Fitting an antibody to a NIPSNAP family protein, edit by edit

The target is a NIPSNAP family protein from Shouchella clausii: MPIYEVVSGQVILSKRQEFFRLHSEILLPIMKEIKIRPKLMMFTEIGWYGRFIDVYTYENLTDYESKTNILLAHPEIESYYQKIGEAVMGSIQIEIMRDLPYASDWVNNNEREN

The starting binder is an antibody Fv, with each chain, VH and VL, numbered straight through from its first residue: VH: QVQLVQSGAEVKKPGSSVKVSCKASGGSLSSYFVSWVRQAPGQGLEWMGWILPVVGRTNYAQKFQGRVIITADESSNTAYMELNSLKSEDTAVYYCAKSKGGGGIGPFRLGSNALDIWGQGTMVTVSS VL: DIVLTQTPLSLPVSLGDQASISCRSSQSLSIGGFKLSLHWYLQKPGQSPKLLIYKVSNRASGVPDRFSGSGSGTDFTLKISRVEAEDLGVYFCSQTTLVPRVTFGAGTKLELK

Computed backbone of the complex, before any changes:
Amino acid sequence: MPIYEVVSGQVILSKRQEFFRLHSEILLPIMKEIKIRPKLMMFTEIGWYGRFIDVYTYENLTDYESKTNILLAHPEIESYYQKIGEAVMGSIQIEIMRDLPYASDWVNNNEREN
Amino acid sequence: QVQLVQSGAEVKKPGSSVKVSCKASGGSLSSYFVSWVRQAPGQGLEWMGWILPVVGRTNYAQKFQGRVIITADESSNTAYMELNSLKSEDTAVYYCAKSKGGGGIGPFRLGSNALDIWGQGTMVTVSS
Amino acid sequence: DIVLTQTPLSLPVSLGDQASISCRSSQSLSIGGFKLSLHWYLQKPGQSPKLLIYKVSNRASGVPDRFSGSGSGTDFTLKISRVEAEDLGVYFCSQTTLVPRVTFGAGTKLELK
Repeated sequence: MPIYEVVSGQVILSKRQEFFRLHSEILLPIMKEIKIRPKLMMFTEIGWYGRFIDVYTYENLTDYESKTNILLAHPEIESYYQKIGEAVMGSIQIEIMRDLPYASDWVNNNEREN
Repeated sequence: QVQLVQSGAEVKKPGSSVKVSCKASGGSLSSYFVSWVRQAPGQGLEWMGWILPVVGRTNYAQKFQGRVIITADESSNTAYMELNSLKSEDTAVYYCAKSKGGGGIGPFRLGSNALDIWGQGTMVTVSS
Repeated sequence: DIVLTQTPLSLPVSLGDQASISCRSSQSLSIGGFKLSLHWYLQKPGQSPKLLIYKVSNRASGVPDRFSGSGSGTDFTLKISRVEAEDLGVYFCSQTTLVPRVTFGAGTKLELK
């Protein structure tokens, strides 16, 4: 069963474009190279404005450990981390989650068929 | 459980090089940071650098940049540290150590990149 | 680079005493909204260092509950509620960055009075 890394935090709104640039130009190309698969990448439309939630999927905890160590070893990742702190407020939260036991009956994870 | 066994003690002359090996058993080093840490007699611990064997990527402490070469051989599950242009102040015990897994951050990650498994150490003596 | 300053450098104790060791970092251990990890190691005489506490307050496997870690920001503390003979040795604090560069404090020697 897959696991999910759920990353959430609060973007400083005046630095929103830098946040988007850091992700699209630095982080996500590295993740694609390593085959870390984004499941969802979301920003608040209505509600707690500036909040983001990114969800990445992994095969298991071993896959998570391996791929995150490869990410942390990448020569460009230190630049990303040094800069992202200027674009977010407070701490970024990271949680490892699994599907709920009943999720497959209600969620079509890879298809939109009816 | 992973165990790290290092090569034996060495006596070297100034200006020469030393290469210390660190062989793992009980698990693969491939996906973990393998660090080298030294300790001069009566002194503290000094991080020299790491390798991530699966991609062959290294990161060296500034003090050792240009003198240290850290490598790994995945087929033998062995990491190596080579220190060049040896001086008497390089006399130390050299340790290899494996990081915990699970990345460096997060509330429920399995590891924290702490050095959880250490080799027995290799004494390198540099004397004329 | 981050500098870790341990105090005291030598801590004489009697068995059964409570002991407290401080580690102060030159910078807050937070980068990019992520917390950096502070760890504690014990090196007993003639032995390799052993991981004692990771991520500020988590005891490594096999570490007795008389050891506890705490702290945040720049200030971190290791406490031993009742010192035993096997606890004697040198304690190092250490930090890892997100790109896991490693720094050690100078060490605190826990020794009998």

Every structure and every binding outcome described here was computed, not measured.

The first step paired two VH edits, Y32Q in CDR-H1 and V54P in CDR-H2. If tested, the pair should come out behind the best design so far, which was still the starting design, so neither was kept. Q32 still hydrogen-bonded to the target's E65, as Y32 had. V54 had packed against the target's I70, and P54 made no lasting contact. Proline's rigid ring may be a poor stand-in for valine here, though the two edits were not separated.

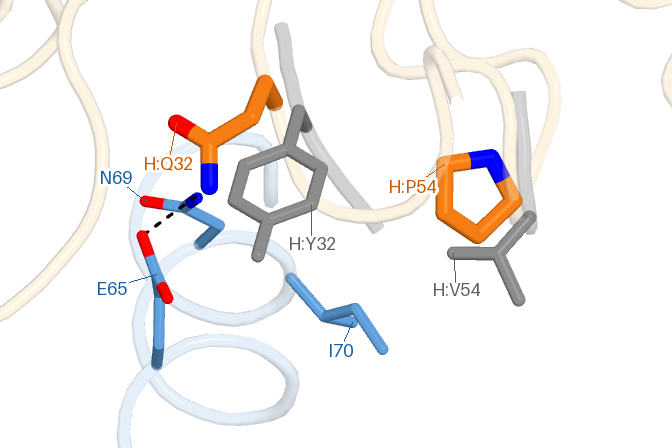
Close-up of VH Y32Q and V54P, with the old side chains in gray, the new ones in orange and target residues E65, N69 and I70 in blue. The close-ups each come from a single predicted structure, whose polar contacts are dashed; only those that persist from model to model count as bonds in the text.

The second step changed two residues of VL CDR-L3, L98R and P100L. The variant was scored, and the predicted verdict was detrimental; both edits were dropped. R98 still packed on the target's Y81, and L100 gained packing on L72, which P100 had only grazed. Elsewhere, VH F33 lost its own contact with L72. One possible cost is placing a charge where a greasy leucine had met an aromatic ring.

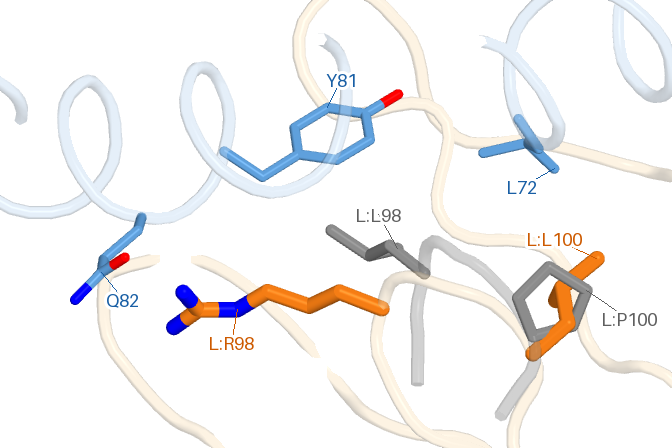
Close-up of VL L98R and P100L, with target residues L72, Y81 and Q82.

The third step combined S31K in CDR-H1 with G103T in CDR-H3, both in VH. With them, predicted binding came out about equal to that of the best design so far, and they were not carried forward. K31 lost the hydrogen bond S31 had made to the target's S66, but still packed there and kept its backbone hydrogen bond to N69. T103 gained packing on E65. Perhaps the small gains and losses cancelled out.

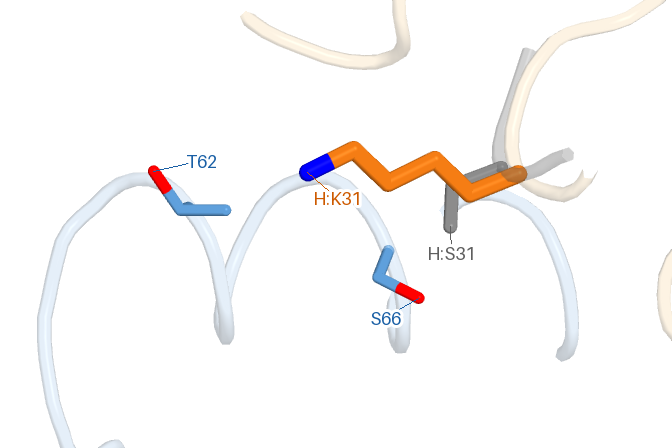
Close-up of VH S31K, with target residues T62 and S66.

The fourth step tried V55L in CDR-H2 and L110W in CDR-H3 of VH; binding to the target dropped, per the model, and the edits were discarded. V55 had packed on the target's I70, whereas L55 made only slight contact with I70 and A73. Position 110 had no lasting contact before or after. Nearby, VH L52 lost its packing on A73. The extra bulk of L55 may simply have fitted poorly.

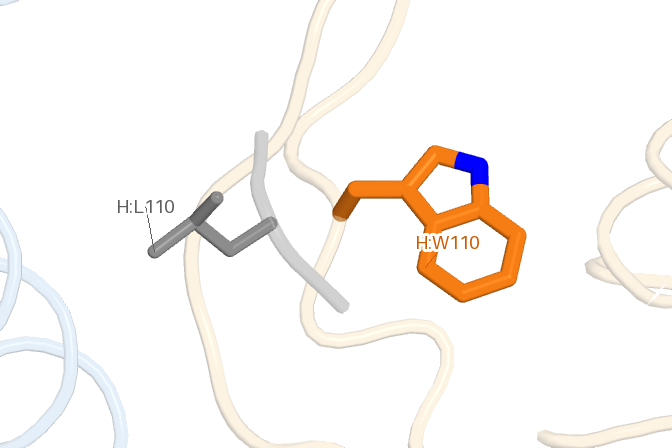
Close-up of VH L110W, with the old binder laid onto the new pose and no target residue close enough to be drawn.

The fifth step joined VH L52I in CDR-H2 to VL G33A in CDR-L1. Introduced into this binder, the two were predicted to impair binding, and both were left behind. I52 kept its packing on the target's N69 and I70 but lost A73. G33 had shared a backbone-to-backbone hydrogen bond with I92; A33 packed on S91 instead. Alanine's added methyl group may have crowded out that pairing.

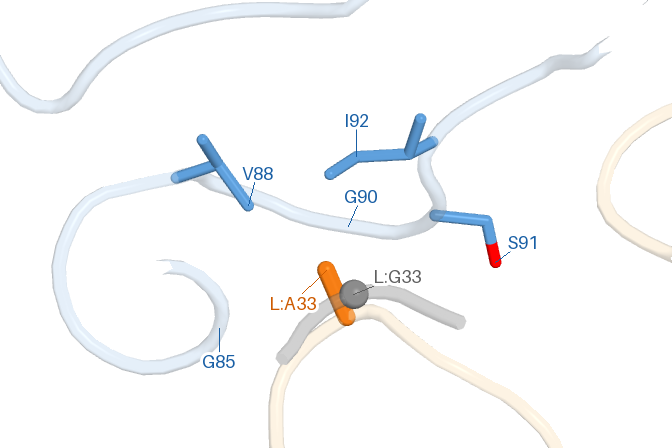
Close-up of VL G33A, with target residues G85, V88, G90, S91 and I92.

The sixth step put Y32H in VH CDR-H1 together with F34V in VL CDR-L1. This version was predicted to bind the target just like the best design so far, and the edits were not adopted. H32 only grazed the target's E65 and N69, losing the hydrogen bond Y32 had made to E65. V34 lost all of F34's packing on Y81, I92 and I94. The contacts alone don't explain why so much could go at no predicted cost.

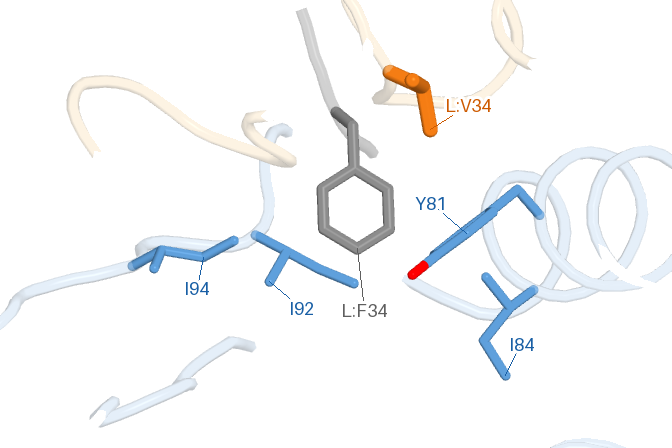
Close-up of VL F34V, with target residues Y81, I84, I92 and I94.

The seventh step made two edits in VH CDR-H3, L110F and N113R. If tested, this design should come out ahead of the best so far, so both edits were kept. L110 had made no lasting contact; F110 packed on the target's Y81 and I94. N113 had merely brushed N69; R113 hydrogen-bonded to it and packed on L72. The binder also shifted its pose, and the backbones of G102 and F108 gained hydrogen bonds to E65 and Y64. An aromatic ring plausibly suits the greasy patch at Y81 and I94, but the credit is shared.

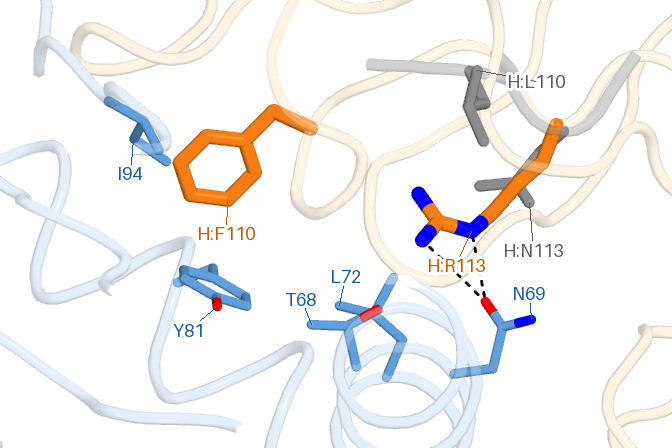
Close-up of VH L110F and N113R, with the old binder laid onto the new pose and target residues T68, N69, L72, Y81 and I94.

The eighth step changed P107G in VH CDR-H3 and R101S in VL CDR-L3. Once scored, the variant's predicted verdict was strongly detrimental, and the design reverted. P107 had packed on the target's I94, and G107 touched nothing steadily. R101 had only skimmed E78, and S101 lost even that. VH F108 also let go of E65 and N69. Glycine has no side chain and is flexible, which may have loosened the loop.

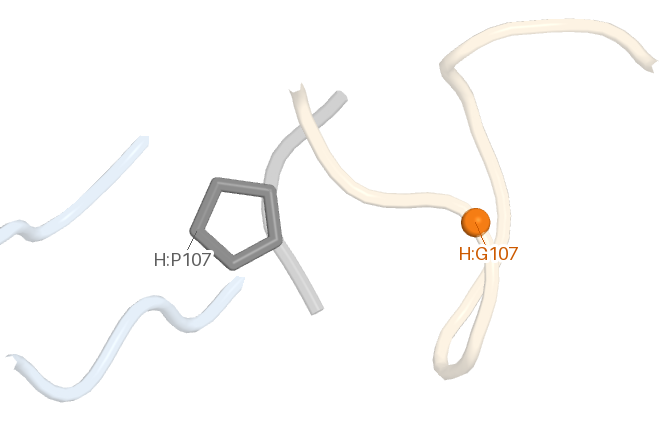
Close-up of VH P107G, with the old binder laid onto the new pose and no target residue close enough to be drawn.

The ninth step set L52S in VH CDR-H2 beside R101Q in VL CDR-L3. With these edits, predicted binding came out far weaker than for the best design so far, and they were rejected. L52 had packed on the target's N69, I70 and A73, while R101 had made only slight contact with E78. The model could not place this variant with confidence, so its new contacts are unknown. A small, polar serine is probably a poor replacement for leucine against I70 and A73.

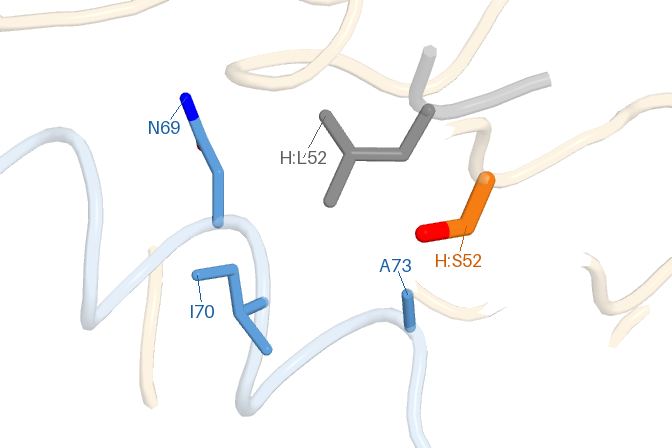
Close-up of VH L52S, with target residues N69, I70 and A73.

The tenth step stayed in VH CDR-H3, with G102K and F110D, the latter replacing the phenylalanine brought in at step seven. Binding to the target dropped sharply, per the model, and F110 stayed. Before the edits, G102's backbone had hydrogen-bonded to the target's E65, and F110 had packed on Y81 and I94. No trustworthy pose came out for the variant. Aspartate's negative charge likely sits badly against that greasy patch.

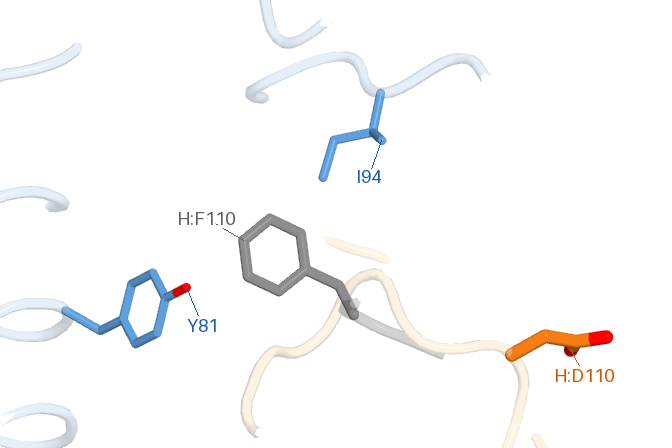
Close-up of VH F110D, with the variant laid onto the earlier design's pose and target residues Y81 and I94.

The eleventh step matched R57S in VH CDR-H2 with K35N in VL CDR-L1. Introduced into this binder, they were predicted to impair binding badly, and neither survived. R57 had packed on the target's A73, H74 and P75; S57 just grazed A73. VL position 35 had no steady contact either way. In CDR-H3, P107 lost I94, and F108 lost its backbone hydrogen bond to Y64. Serine is probably too short to cover what arginine had covered.

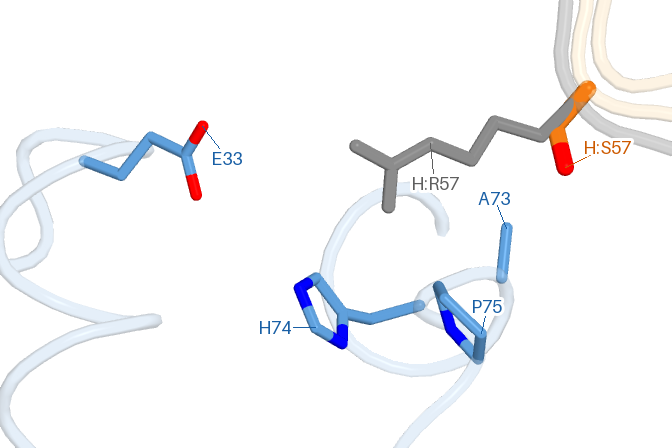
Close-up of VH R57S, with target residues E33, A73, H74 and P75.

The twelfth step brought together R109Y in VH CDR-H3 and L98G in VL CDR-L3. This version was predicted to bind the target far more loosely, so both edits were undone. R109 had formed a salt bridge with the target's E5, hydrogen bonds to Y58 and Y64, and packing on T68 and I94. Y109 held none of these, and G98 lost L98's packing on Y81. The pose shifted too. Tyrosine lacks the positive charge needed to pair with E5, a likely part of the loss.

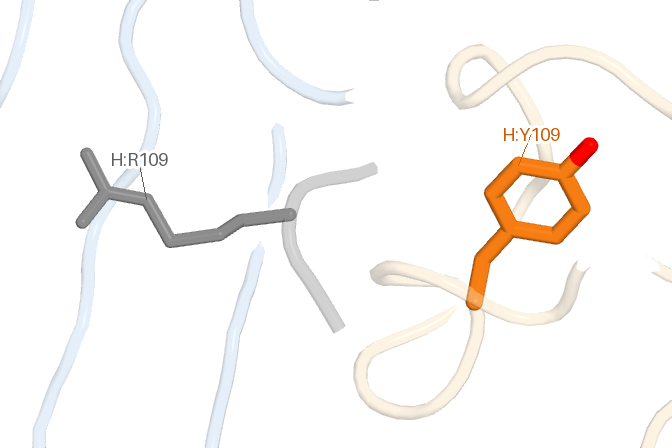
Close-up of VH R109Y, with the old binder laid onto the new pose and no target residue close enough to be drawn.

The thirteenth step took two VH positions, Y32R in CDR-H1 and R57D in CDR-H2. If tested, this variant should come out far behind the best design so far, and it was set aside. Y32 had been making only light contact with the target's E65 and N69, whereas R57 packed on A73, H74 and P75. No reliable pose emerged, so the new contacts can't be read. As with serine, aspartate is probably too short to replace R57's reach.

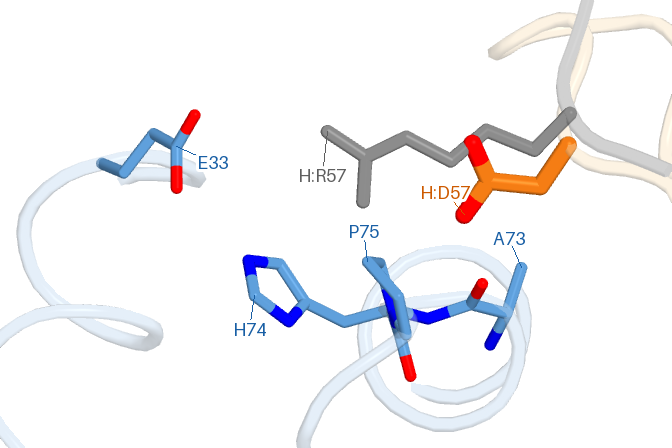
Close-up of VH R57D, with the variant laid onto the earlier design's pose and target residues E33, A73, H74 and P75.

The fourteenth step edited S31N in CDR-H1 and S112G in CDR-H3, both in VH. The variant was scored, and the predicted verdict was beneficial, so both edits were carried forward. N31 still packed on the target's S66 and kept its backbone hydrogen bond to N69, but lost the hydrogen bond S31 had made to S66. Position 112 made no steady contact before or after. The contacts do not account for the gain.

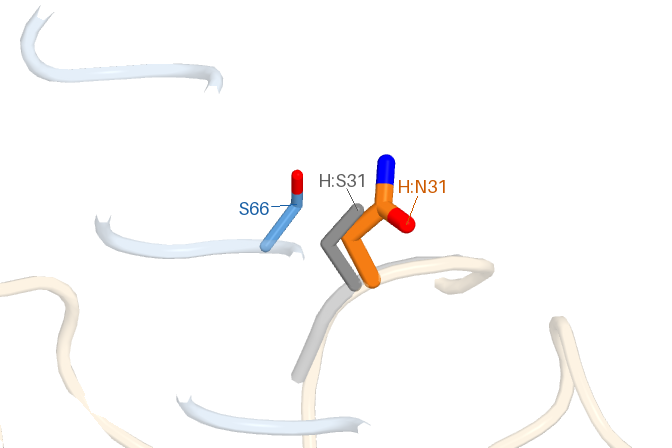
Close-up of VH S31N, with target residue S66.

The fifteenth step introduced two prolines, S99P in VH CDR-H3 and L98P in VL CDR-L3. With them, predicted binding came out weaker than for the best design so far, and they were dropped. P98 still packed on the target's Y81, and position 99 never touched the target steadily. Yet R113 lost both N69 and L72, and R109 lost its backbone hydrogen bond to Y64. Proline's stiffness may have disturbed CDR-H3 from within.

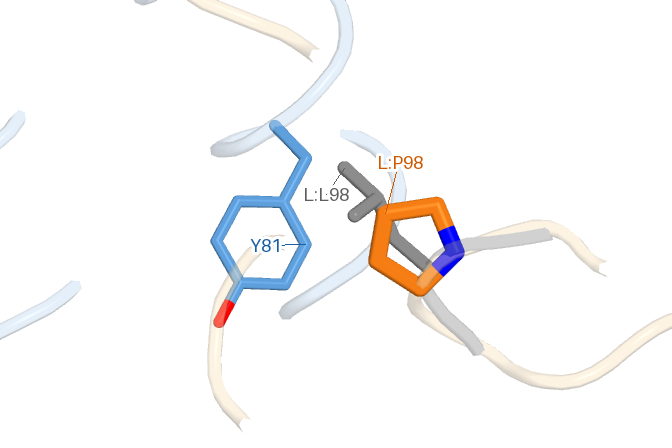
Close-up of VL L98P, with target residue Y81.

The sixteenth step replaced neighboring glycines in VH CDR-H3, G102A and G103L. Binding to the target dropped, per the model, and the glycines were retained. A102 kept its backbone hydrogen bond to the target's E65. L103 lost the one G103 had made there and packed on L61 instead. R109 also lost its backbone hydrogen bond to Y64, and R113 its packing on L72. The added side chains may have forced the loop to adjust.

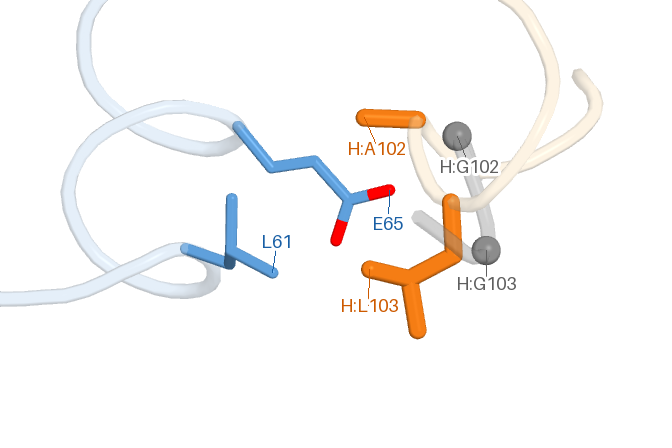
Close-up of VH G103L and G102A, with target residues L61 and E65.

The overall best is the design from step fourteen, with S31N, L110F, S112G and N113R in VH and an unchanged VL. It is predicted to bind far better than the start: VH: QVQLVQSGAEVKKPGSSVKVSCKASGGSLSNYFVSWVRQAPGQGLEWMGWILPVVGRTNYAQKFQGRVIITADESSNTAYMELNSLKSEDTAVYYCAKSKGGGGIGPFRFGGRALDIWGQGTMVTVSS VL: DIVLTQTPLSLPVSLGDQASISCRSSQSLSIGGFKLSLHWYLQKPGQSPKLLIYKVSNRASGVPDRFSGSGSGTDFTLKISRVEAEDLGVYFCSQTTLVPRVTFGAGTKLELK

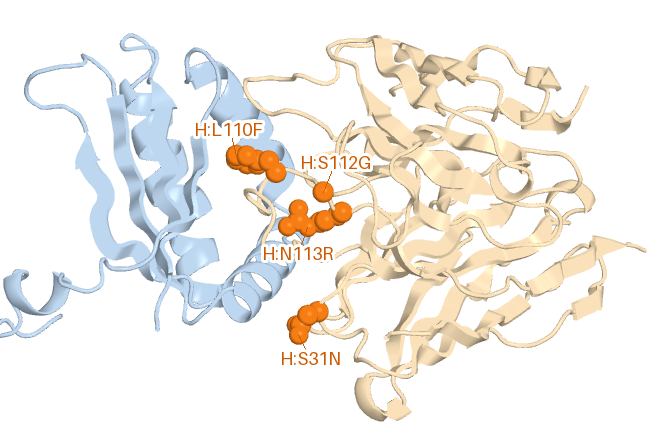
The whole final complex, with the target in pale blue, the binder in pale orange and the side chains that differ from the start as orange spheres.

What does this target want from a binder? The predictions favor a VH-led interface. In CDR-H2, keep a leucine at 52 for N69, I70 and A73, since both isoleucine and serine came in variants that lost ground. Keep the long arginine at 57 over A73, H74 and P75; serine and aspartate both went with large losses. V54 and V55 suit I70 as they are.

In CDR-H3, R109 looks central, with its charge facing E5. Position 110 favors phenylalanine against Y81 and I94, while tryptophan and aspartate accompanied losses. An arginine at 113 reaches N69 and L72, P107 is best left alone, and 102 and 103 are safest as glycines, although threonine at 103 came out level. In CDR-H1, asparagine at 31 was part of a gain.

In VL, leucine at 98 is the safe choice beside Y81, while F34 seems more replaceable than its contacts suggest. Avoid short or acidic replacements for the key arginines, polar ones at the greasy contacts, and new prolines in the loops. Nearly all these edits were made in pairs, so each lesson about a single position remains tentative.